# Antibody substitutions against a DUF4258 domain-containing protein

The target, a DUF4258 domain-containing protein (residues cited without a prefix): MSGKDHVWLDDIIEAIQGGGVRITDHAYEEANADRLKFDEIYFSALLGEVIEEYQDDSPYPSVLIFGQTFGGDPIHSVWAYNETNRWAVLITVYRPDPNLWIGCKVRKR

The starting antibody Fv (heavy chain H: and light chain L:, each numbered sequentially): VH: QVQLVQSGAEVKKPGASVKVSCKASGYNFSIHEIHWVRQAPGQGLEWMGYINPYDGGTEYNQKFKDRVTMTRDTSTSTVYMELSSLRSEDTAVYYCARERKGEYSIDYWGQGTLVTVSS VL: DVVMTQSPLSLPVTLGQPASISCRSSQSLLTSNGNNSLHWFQQRPGQSPRRLIYKGSNRSSGVPDRFSGSGSGTDFTLKISRVEAEDVGVYYCSQRYETPITFGGGTKVEIK

The two are predicted to dock like this:
Amino acid sequence: MSGKDHVWLDDIIEAIQGGGVRITDHAYEEANADRLKFDEIYFSALLGEVIEEYQDDSPYPSVLIFGQTFGGDPIHSVWAYNETNRWAVLITVYRPDPNLWIGCKVRKR
Amino acid sequence: QVQLVQSGAEVKKPGASVKVSCKASGYNFSIHEIHWVRQAPGQGLEWMGYINPYDGGTEYNQKFKDRVTMTRDTSTSTVYMELSSLRSEDTAVYYCARERKGEYSIDYWGQGTLVTVSS
Amino acid sequence: DVVMTQSPLSLPVTLGQPASISCRSSQSLLTSNGNNSLHWFQQRPGQSPRRLIYKGSNRSSGVPDRFSGSGSGTDFTLKISRVEAEDVGVYYCSQRYETPITFGGGTKVEIK
């Protein structure tokens, strides 16, 4: 394996498209709490934009992706990437709170 | 399993400062915000502020803004809260607490650190 | 600041009987994303708080199903369907709709 230092959206997209996805128990619970279906979560990530990067985290670096439901509603999802098995891991997913985010992309201060 | 382990109890004199540490483990440190909440003896809960470990950004309760500083060290997964110009009414148990991203709710609390301010 | 008002302040209960705690906010906690920014915590004697319910009605992992949350907007309720001895403690509601984060004054549940 060559020594790339970053997790790129392309790696996560490729893993999702290839079916190499693990959904954490917490992400499953959060999807239910926010009334999100997994096909919309995948759709939002596949067409999404990375808005924050958590590259120093263990066990794996992760990214926050901004995307949308089929109906255009904003979704935030946090994905890790396991380079060893080339799987994407859904860490968390939610509908962003407009009181805490500007345009669903920038944290309010 | 998520753990927030805080530094031990402290006794301080009025006018001094205290710095409490909170070491996080069992989760991705940068994803979730850390809040500080205190509880005076026999009293309810009072929010002091939070720090975003991703960028070090903070927001403080206006009551404490001139006396409180929150910092983080990503290499050790540790956050710190420093409260200066201590008064006897600052005697309390100080909790660090994680807010799980997307839930917008504190989900795990540290064990608490008793800070006693007495002359 | 959002004011959180709990009632009752003290709630003596008989083991095995239901308990109900009310929380009222000074403004609606319902956001445009459809979530209520209202959460419930339990503090057993001598312990740190622990979360029971988030976003009005979602039970946290590991919390017994005898605990339930309901309500929306400004009026919320925490129910314990059958009180057990381990449920003794102080219960707090909290809002995260805006900063400063504010808590209710607490409801002390004790066995009579």

All structures and binding changes described here were predicted by computation rather than measured.

## Trial 1: H:Y104W and L:G34S

In terms of predicted binding, H:Y104W with L:G34S was a large step backward from the parent, the best design so far. In CDR-H3, H:Tyr104 had packed against Tyr94, Asp97 and Leu100 and hydrogen-bonded to the Asp97 backbone. Tryptophan reached Arg107 but lost both Asp97 interactions, and nearby H:Lys101 lost its bond to Thr92. L:Ser34, like the glycine, only grazed Arg35. The bulkier ring may have fitted poorly, although neither substitution was tested alone.

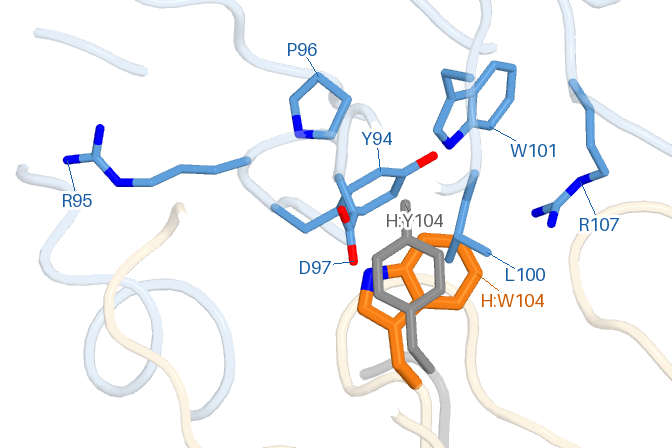
H:Y104W near Tyr94, Asp97, Leu100 and Arg107, with the old side chain gray, the new one orange and target residues blue. In every panel, a dashed line is a polar contact in that particular model; the text goes by what most predictions agree on, which may be fewer bonds.

## Trial 2: H:Y27N and H:Y54K

What H:Y27N and H:Y54K did to modelled binding was leave it essentially as it was. In CDR-H1, H:Asn27 settled against Ser58 and Pro59, where tyrosine had made little contact. In CDR-H2, H:Lys54 still lay against Glu52 and Tyr54 on a target strand but lost the tyrosine's packing and backbone hydrogen bond with Glu53. Gains and losses may have cancelled, and the parent was retained.

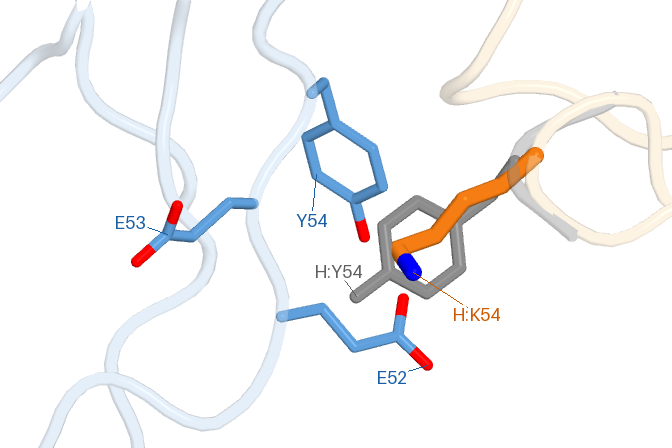
H:Y54K beside Glu52, Glu53 and Tyr54.

## Trial 3: L:N58I

The computed outcome of L:N58I was a greatly destabilized complex. In CDR-L2, L:Asn58 had rested against Ala33 on a target helix, whereas isoleucine found no lasting contact. H:Lys101 also lost its hold on Leu64 and Thr92, suggesting that the branched, nonpolar side chain disturbed the fit well beyond its own site.

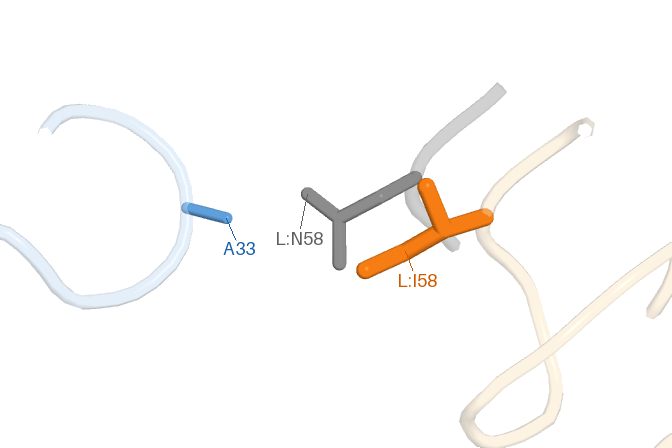
L:N58I with Ala33.

## Trial 4: H:Y54R and H:K101H

Together, H:Y54R and H:K101H had no appreciable effect on predicted binding. H:Arg54 formed a salt bridge with Glu52, but lost Glu53 and brought its positive charge near Arg109. H:His101 replaced lysine's like-charge approach to Arg107 with a hydrogen bond, also bonding to Tyr94 and packing against Trp101, but gave up Leu64, Val78 and Thr92. Each substitution thus traded contacts, and neither was kept.

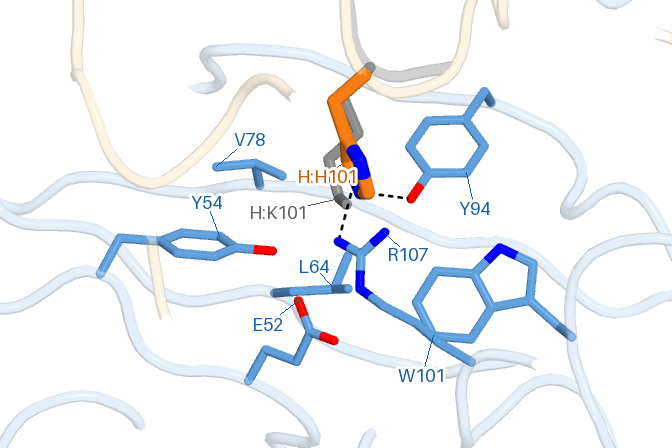
H:K101H among Leu64, Val78, Tyr94, Trp101 and Arg107.

## Trial 5: H:E103Q

In terms of modelled binding, H:E103Q was an improvement over the parent. H:Glu103 in CDR-H3 had pressed against Glu30 on a target helix, placing two negative charges together. Glutamine, similar in size but neutral, kept the packing and hydrogen-bonded to Glu30. Turning a repulsion into an attraction probably explained the gain, although H:Arg100 also exchanged its bond to His26 for one to the Ile91 backbone. This variant became the parent.

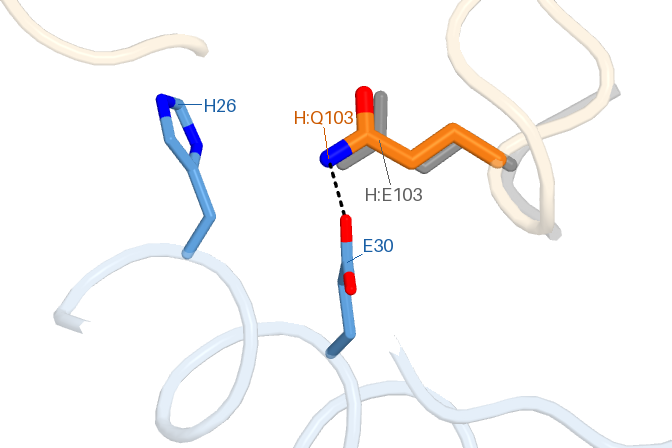
H:E103Q beside His26 and Glu30.

## Trial 6: H:S30F and L:R96D

What H:S30F and L:R96D were predicted to do to binding was weaken it sharply. H:Ser30 had hydrogen-bonded to Asp57 in a target loop; phenylalanine packed against Tyr54, Asp56 and Asp57 but lost those bonds. In CDR-L3, L:Asp96 lost the contact that the long arginine had made with Leu100. The antibody shifted on the target, and the salt bridge from H:Glu33 to Arg107 broke. Either substitution could have been responsible.

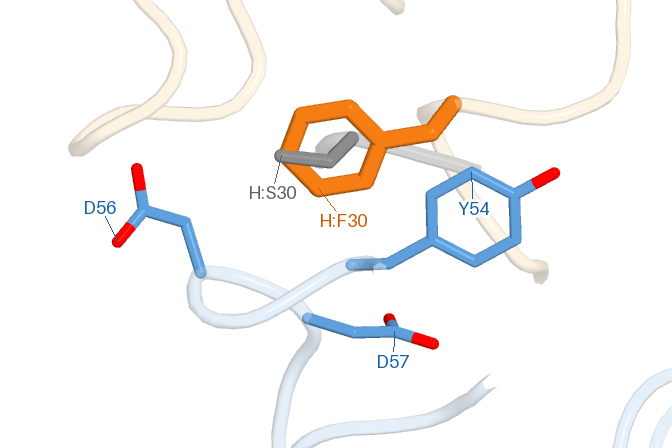
H:S30F beside Tyr54, Asp56 and Asp57.

## Trial 7: L:N58M

The outcome of L:N58M was a less stable complex in the model. Methionine packed against Ala33 as asparagine had, and H:Asn52 gained contact with Arg107, so the contacts did not explain the decline. With isoleucine also disfavored, this position appeared to prefer its small polar residue to a hydrophobic one.

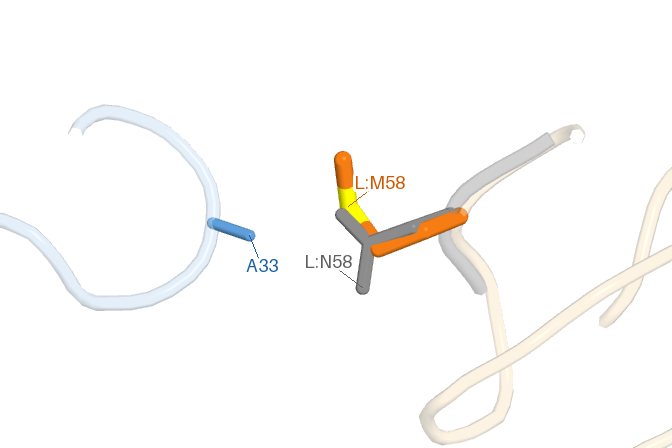
L:N58M with Ala33.

## Trial 8: H:N52D

H:N52D had little effect on computed binding. Where asparagine had made only light contact with Arg107, the CDR-H2 aspartate formed salt bridges with both Arg107 and Arg109 at the end of the target chain. Such pairs often contribute little because the charged groups must shed water to meet, which may have applied here. The parent was retained.

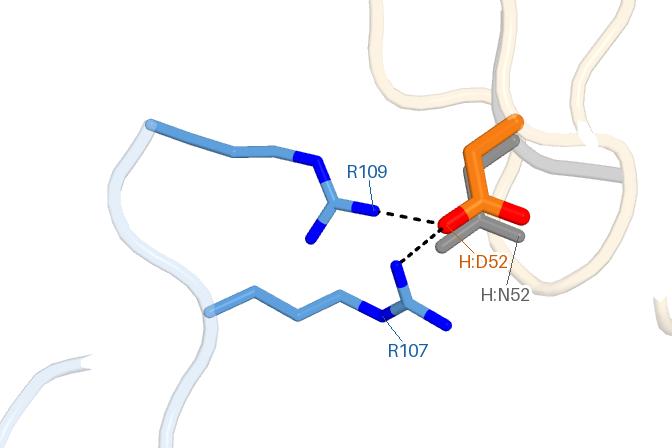
H:N52D beside Arg107 and Arg109.

## Trial 9: H:E33D

In terms of predicted binding, H:E33D was neither a gain nor a loss. Aspartate is one methylene shorter than glutamate, and the salt bridge from this CDR-H1 position to Arg107 dwindled to a marginal contact. As in the previous trial, charge pairing with this arginine seemed to matter little. H:Glu33 stayed.

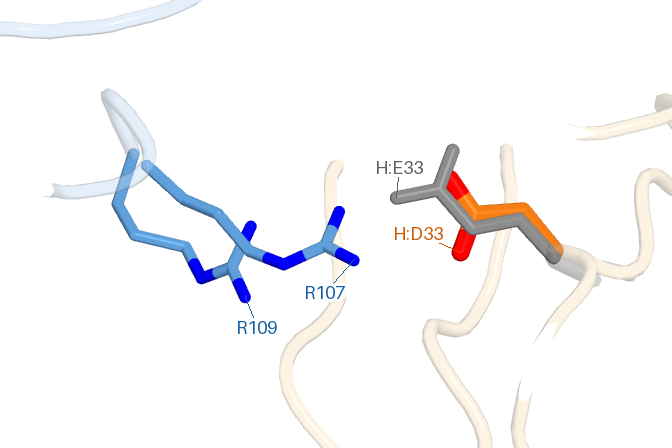
H:E33D near Arg107 and Arg109.

## Trial 10: H:N28P and H:Y54H

What H:N28P and H:Y54H did to computed binding was leave it about the same. H:Pro28 still touched Asp57 but could not replace asparagine's hydrogen bond to the Tyr60 backbone. H:His54 preserved packing against Glu52 and Tyr54 and hydrogen-bonded to the Glu53 backbone. Both positions appeared tolerant, but neither substitution was carried forward.

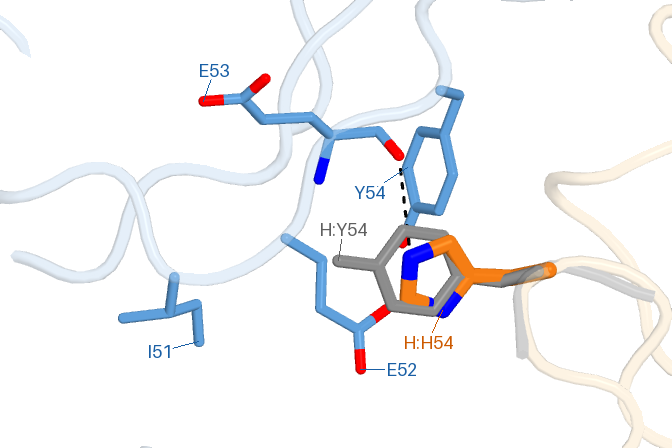
H:Y54H alongside Glu52, Glu53 and Tyr54.

## Trial 11: H:Y54L and L:N35S

The predicted outcome of H:Y54L with L:N35S was a destabilized complex. H:Leu54 retained contact with Glu52 and Tyr54 but not Glu53, much as lysine and arginine had. In CDR-L1, L:Asn35 had hydrogen-bonded to Asp34 and Arg35, and the shorter serine made neither bond. That loss was the likelier cause, although leucine's lack of a polar group could also have contributed.

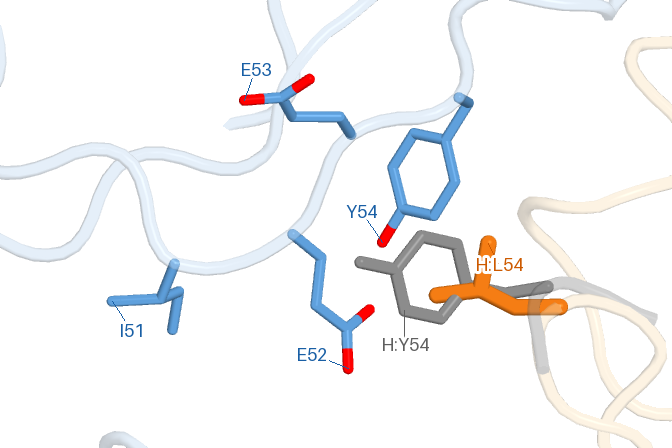
H:Y54L alongside Glu52, Glu53 and Tyr54.

## Trial 12: H:R100Y and H:K101L

H:R100Y with H:K101L improved modelled binding. H:Tyr100 packed against His26 and Thr92, giving up arginine's salt bridge to Glu30, which gained a hydrogen bond from the framework residue L:Tyr54. H:Leu101 kept contact with Tyr94 while losing lysine's other interactions, including a salt bridge to Glu52 and an unfavorable approach to Arg107.

Uncharged side chains may have suited this partly hydrophobic strand surface by avoiding the cost of burying charge. Their separate contributions were unknown, and both entered the new parent.

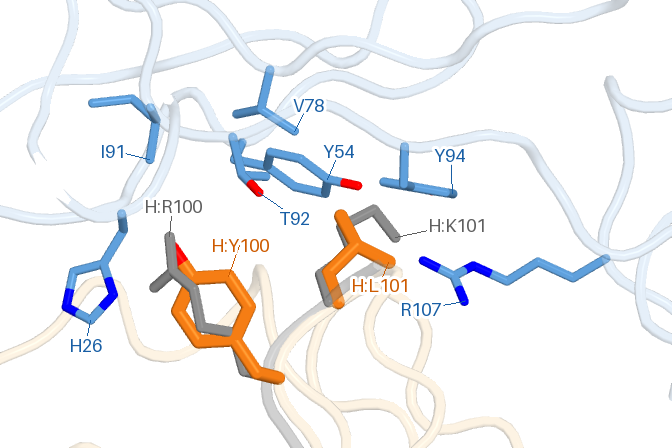
H:R100Y and H:K101L among His26, Thr92, Tyr94 and Arg107.

## Trial 13: H:N28G and H:I31R

In terms of computed binding, H:N28G with H:I31R was a step forward from the parent. H:Ile31 had touched only Tyr54; arginine kept that contact, extended to Val78 and formed a salt bridge with Asp57. H:Gly28 hardly touched the target, but the backbones of H:Phe29 and H:Ser30, and the serine side chain, gained hydrogen bonds to Asp56. Glycine may have let CDR-H1 settle against the acidic loop while arginine supplied a complementary charge. The pair was carried forward.

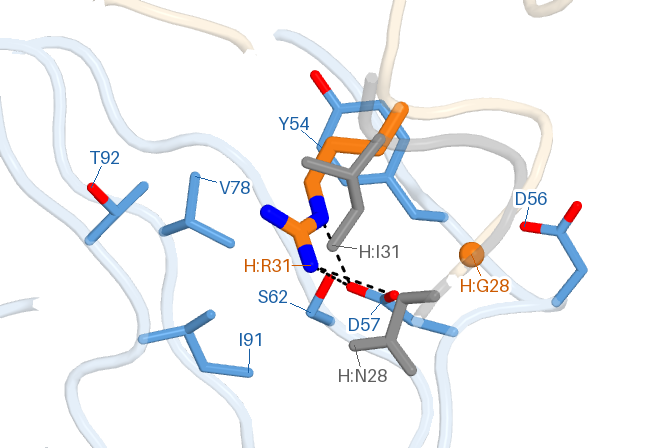
H:N28G and H:I31R near Tyr54, Asp56, Asp57 and Val78.

## Trial 14: H:S30M and H:Y100W

What H:S30M and H:Y100W did to predicted binding was weaken it. H:Met30 touched Asp56 but lost serine's hydrogen bonds to it. H:Trp100 kept the packing and hydrogen bond that tyrosine now made with His26, and added bonds to Glu30 and Thr92. However, it lost Thr92 packing, L:Tyr54 lost its bond to Glu30, and H:Tyr104 left Pro96. Either larger side chain may have disturbed the existing fit.

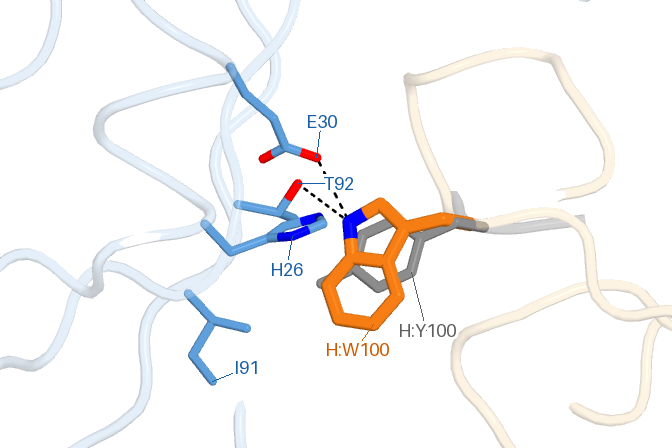
H:Y100W among His26, Glu30, Ile91 and Thr92.

## Trial 15: H:G28D and H:L101K

The modelled outcome of H:G28D with H:L101K was a much less stable complex. H:Asp28 placed a negative charge against Asp57, and the CDR-H1 backbone bonds to Asp56 disappeared. Leucine had packed against Tyr54 and Tyr94; H:Lys101 regained the Glu52 salt bridge but also the proximity to Arg107. Both substitutions introduced like-charge pairs, a plausible shared reason for the decline.

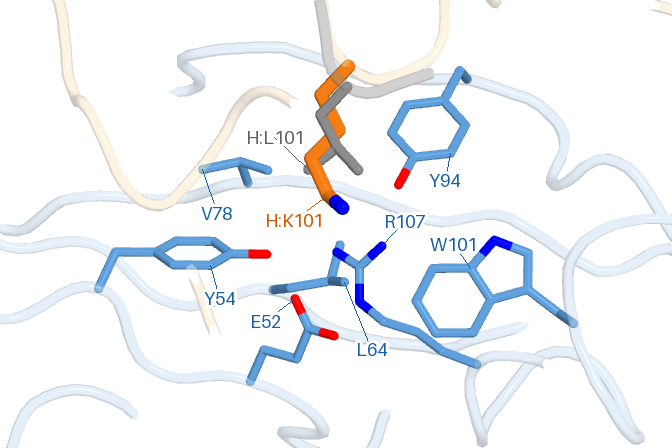
H:L101K among Glu52, Tyr54, Leu64, Tyr94 and Arg107.

## Trial 16: H:R31W and H:N52D

H:R31W with H:N52D weakened computed binding. H:Trp31 covered more of the target, adding Ile91 and Thr92, but sacrificed the Asp57 salt bridge. H:Asp52 again paired with Arg107 and Arg109. Since H:N52D alone had been neutral in an earlier parent, the loss of H:Arg31 was the likelier cause, suggesting that its charge mattered more than extra packing.

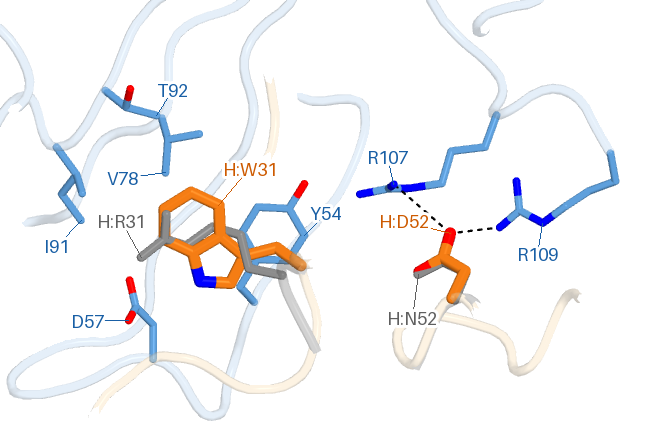
H:R31W and H:N52D with Tyr54, Asp57, Ile91, Thr92, Arg107 and Arg109.

## Trial 17: H:N52D and H:L101H

In terms of predicted binding, H:N52D with H:L101H was a step backward. H:Asp52 formed the same two salt bridges. H:His101 hydrogen-bonded to Tyr94 and packed against it and Trp101, but lost leucine's contact with Tyr54. Given the earlier neutrality of H:N52D, this suggested that a nonpolar side chain fitted better between the two target tyrosines.

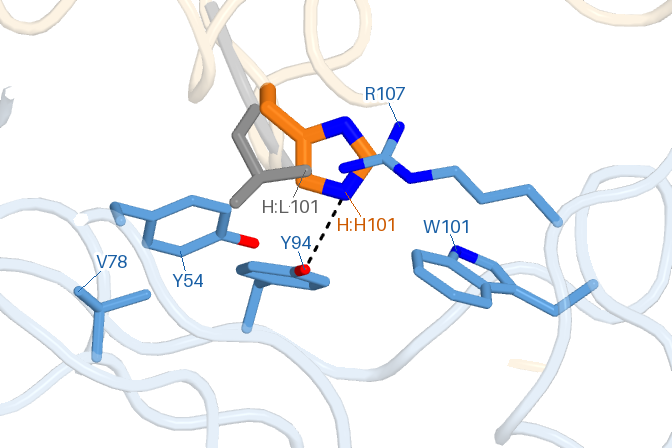
H:L101H among Tyr54, Tyr94, Trp101 and Arg107.

## The resulting design

The best design came from trial 13 and carried H:N28G, H:I31R, H:R100Y, H:K101L and H:E103Q. It was predicted to bind far better than the starting antibody, with a confidently modelled interface.

Its sequence: VH: QVQLVQSGAEVKKPGASVKVSCKASGYGFSRHEIHWVRQAPGQGLEWMGYINPYDGGTEYNQKFKDRVTMTRDTSTSTVYMELSSLRSEDTAVYYCAREYLGQYSIDYWGQGTLVTVSS VL: DVVMTQSPLSLPVTLGQPASISCRSSQSLLTSNGNNSLHWFQQRPGQSPRRLIYKGSNRSSGVPDRFSGSGSGTDFTLKISRVEAEDVGVYYCSQRYETPITFGGGTKVEIK

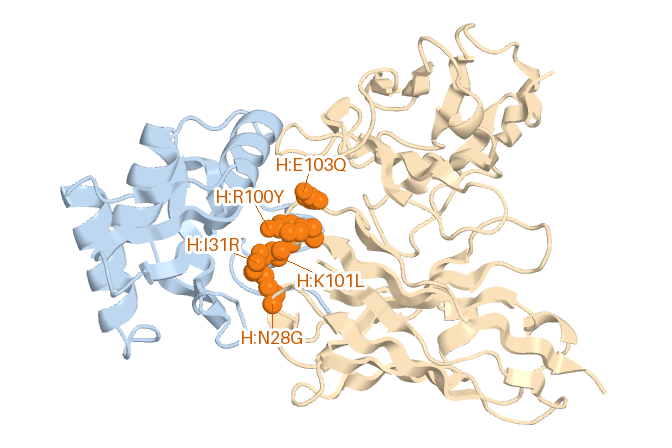
The whole final complex, with the target pale blue, the binder pale orange and side chains differing from the start as orange spheres.

## What the predictions favored against this target

The predictions favored uncharged CDR-H3 contacts: an amide at H:103 to hydrogen-bond with Glu30, tyrosine at H:100 against His26 and Thr92, and leucine at H:101 against Tyr54 and Tyr94. Tyrosine remained preferred at H:104, bonded to the Asp97 backbone. Facing the acidic Asp56–Asp57 loop, they favored glycine at H:28, a small hydrogen-bonding residue at H:30 and arginine at H:31. Apart from H:103, these preferences were inferred from paired substitutions.

On the light chain, the favored design kept L:Asn58 against Ala33, L:Asn35 bonded to Asp34 and Arg35, and L:Arg96 against Leu100. L:Asn33 and L:Lys55 also held the target, at Arg95 and Asp34 respectively, but were never varied. H:33, H:52 and H:54 appeared more tolerant.

The features to avoid were like charges facing Glu30, Asp57 or Arg107, hydrophobic replacements at L:58, and bulkier side chains that displaced existing hydrogen bonds. Extra salt bridges to Arg107 and Arg109 brought no predicted benefit.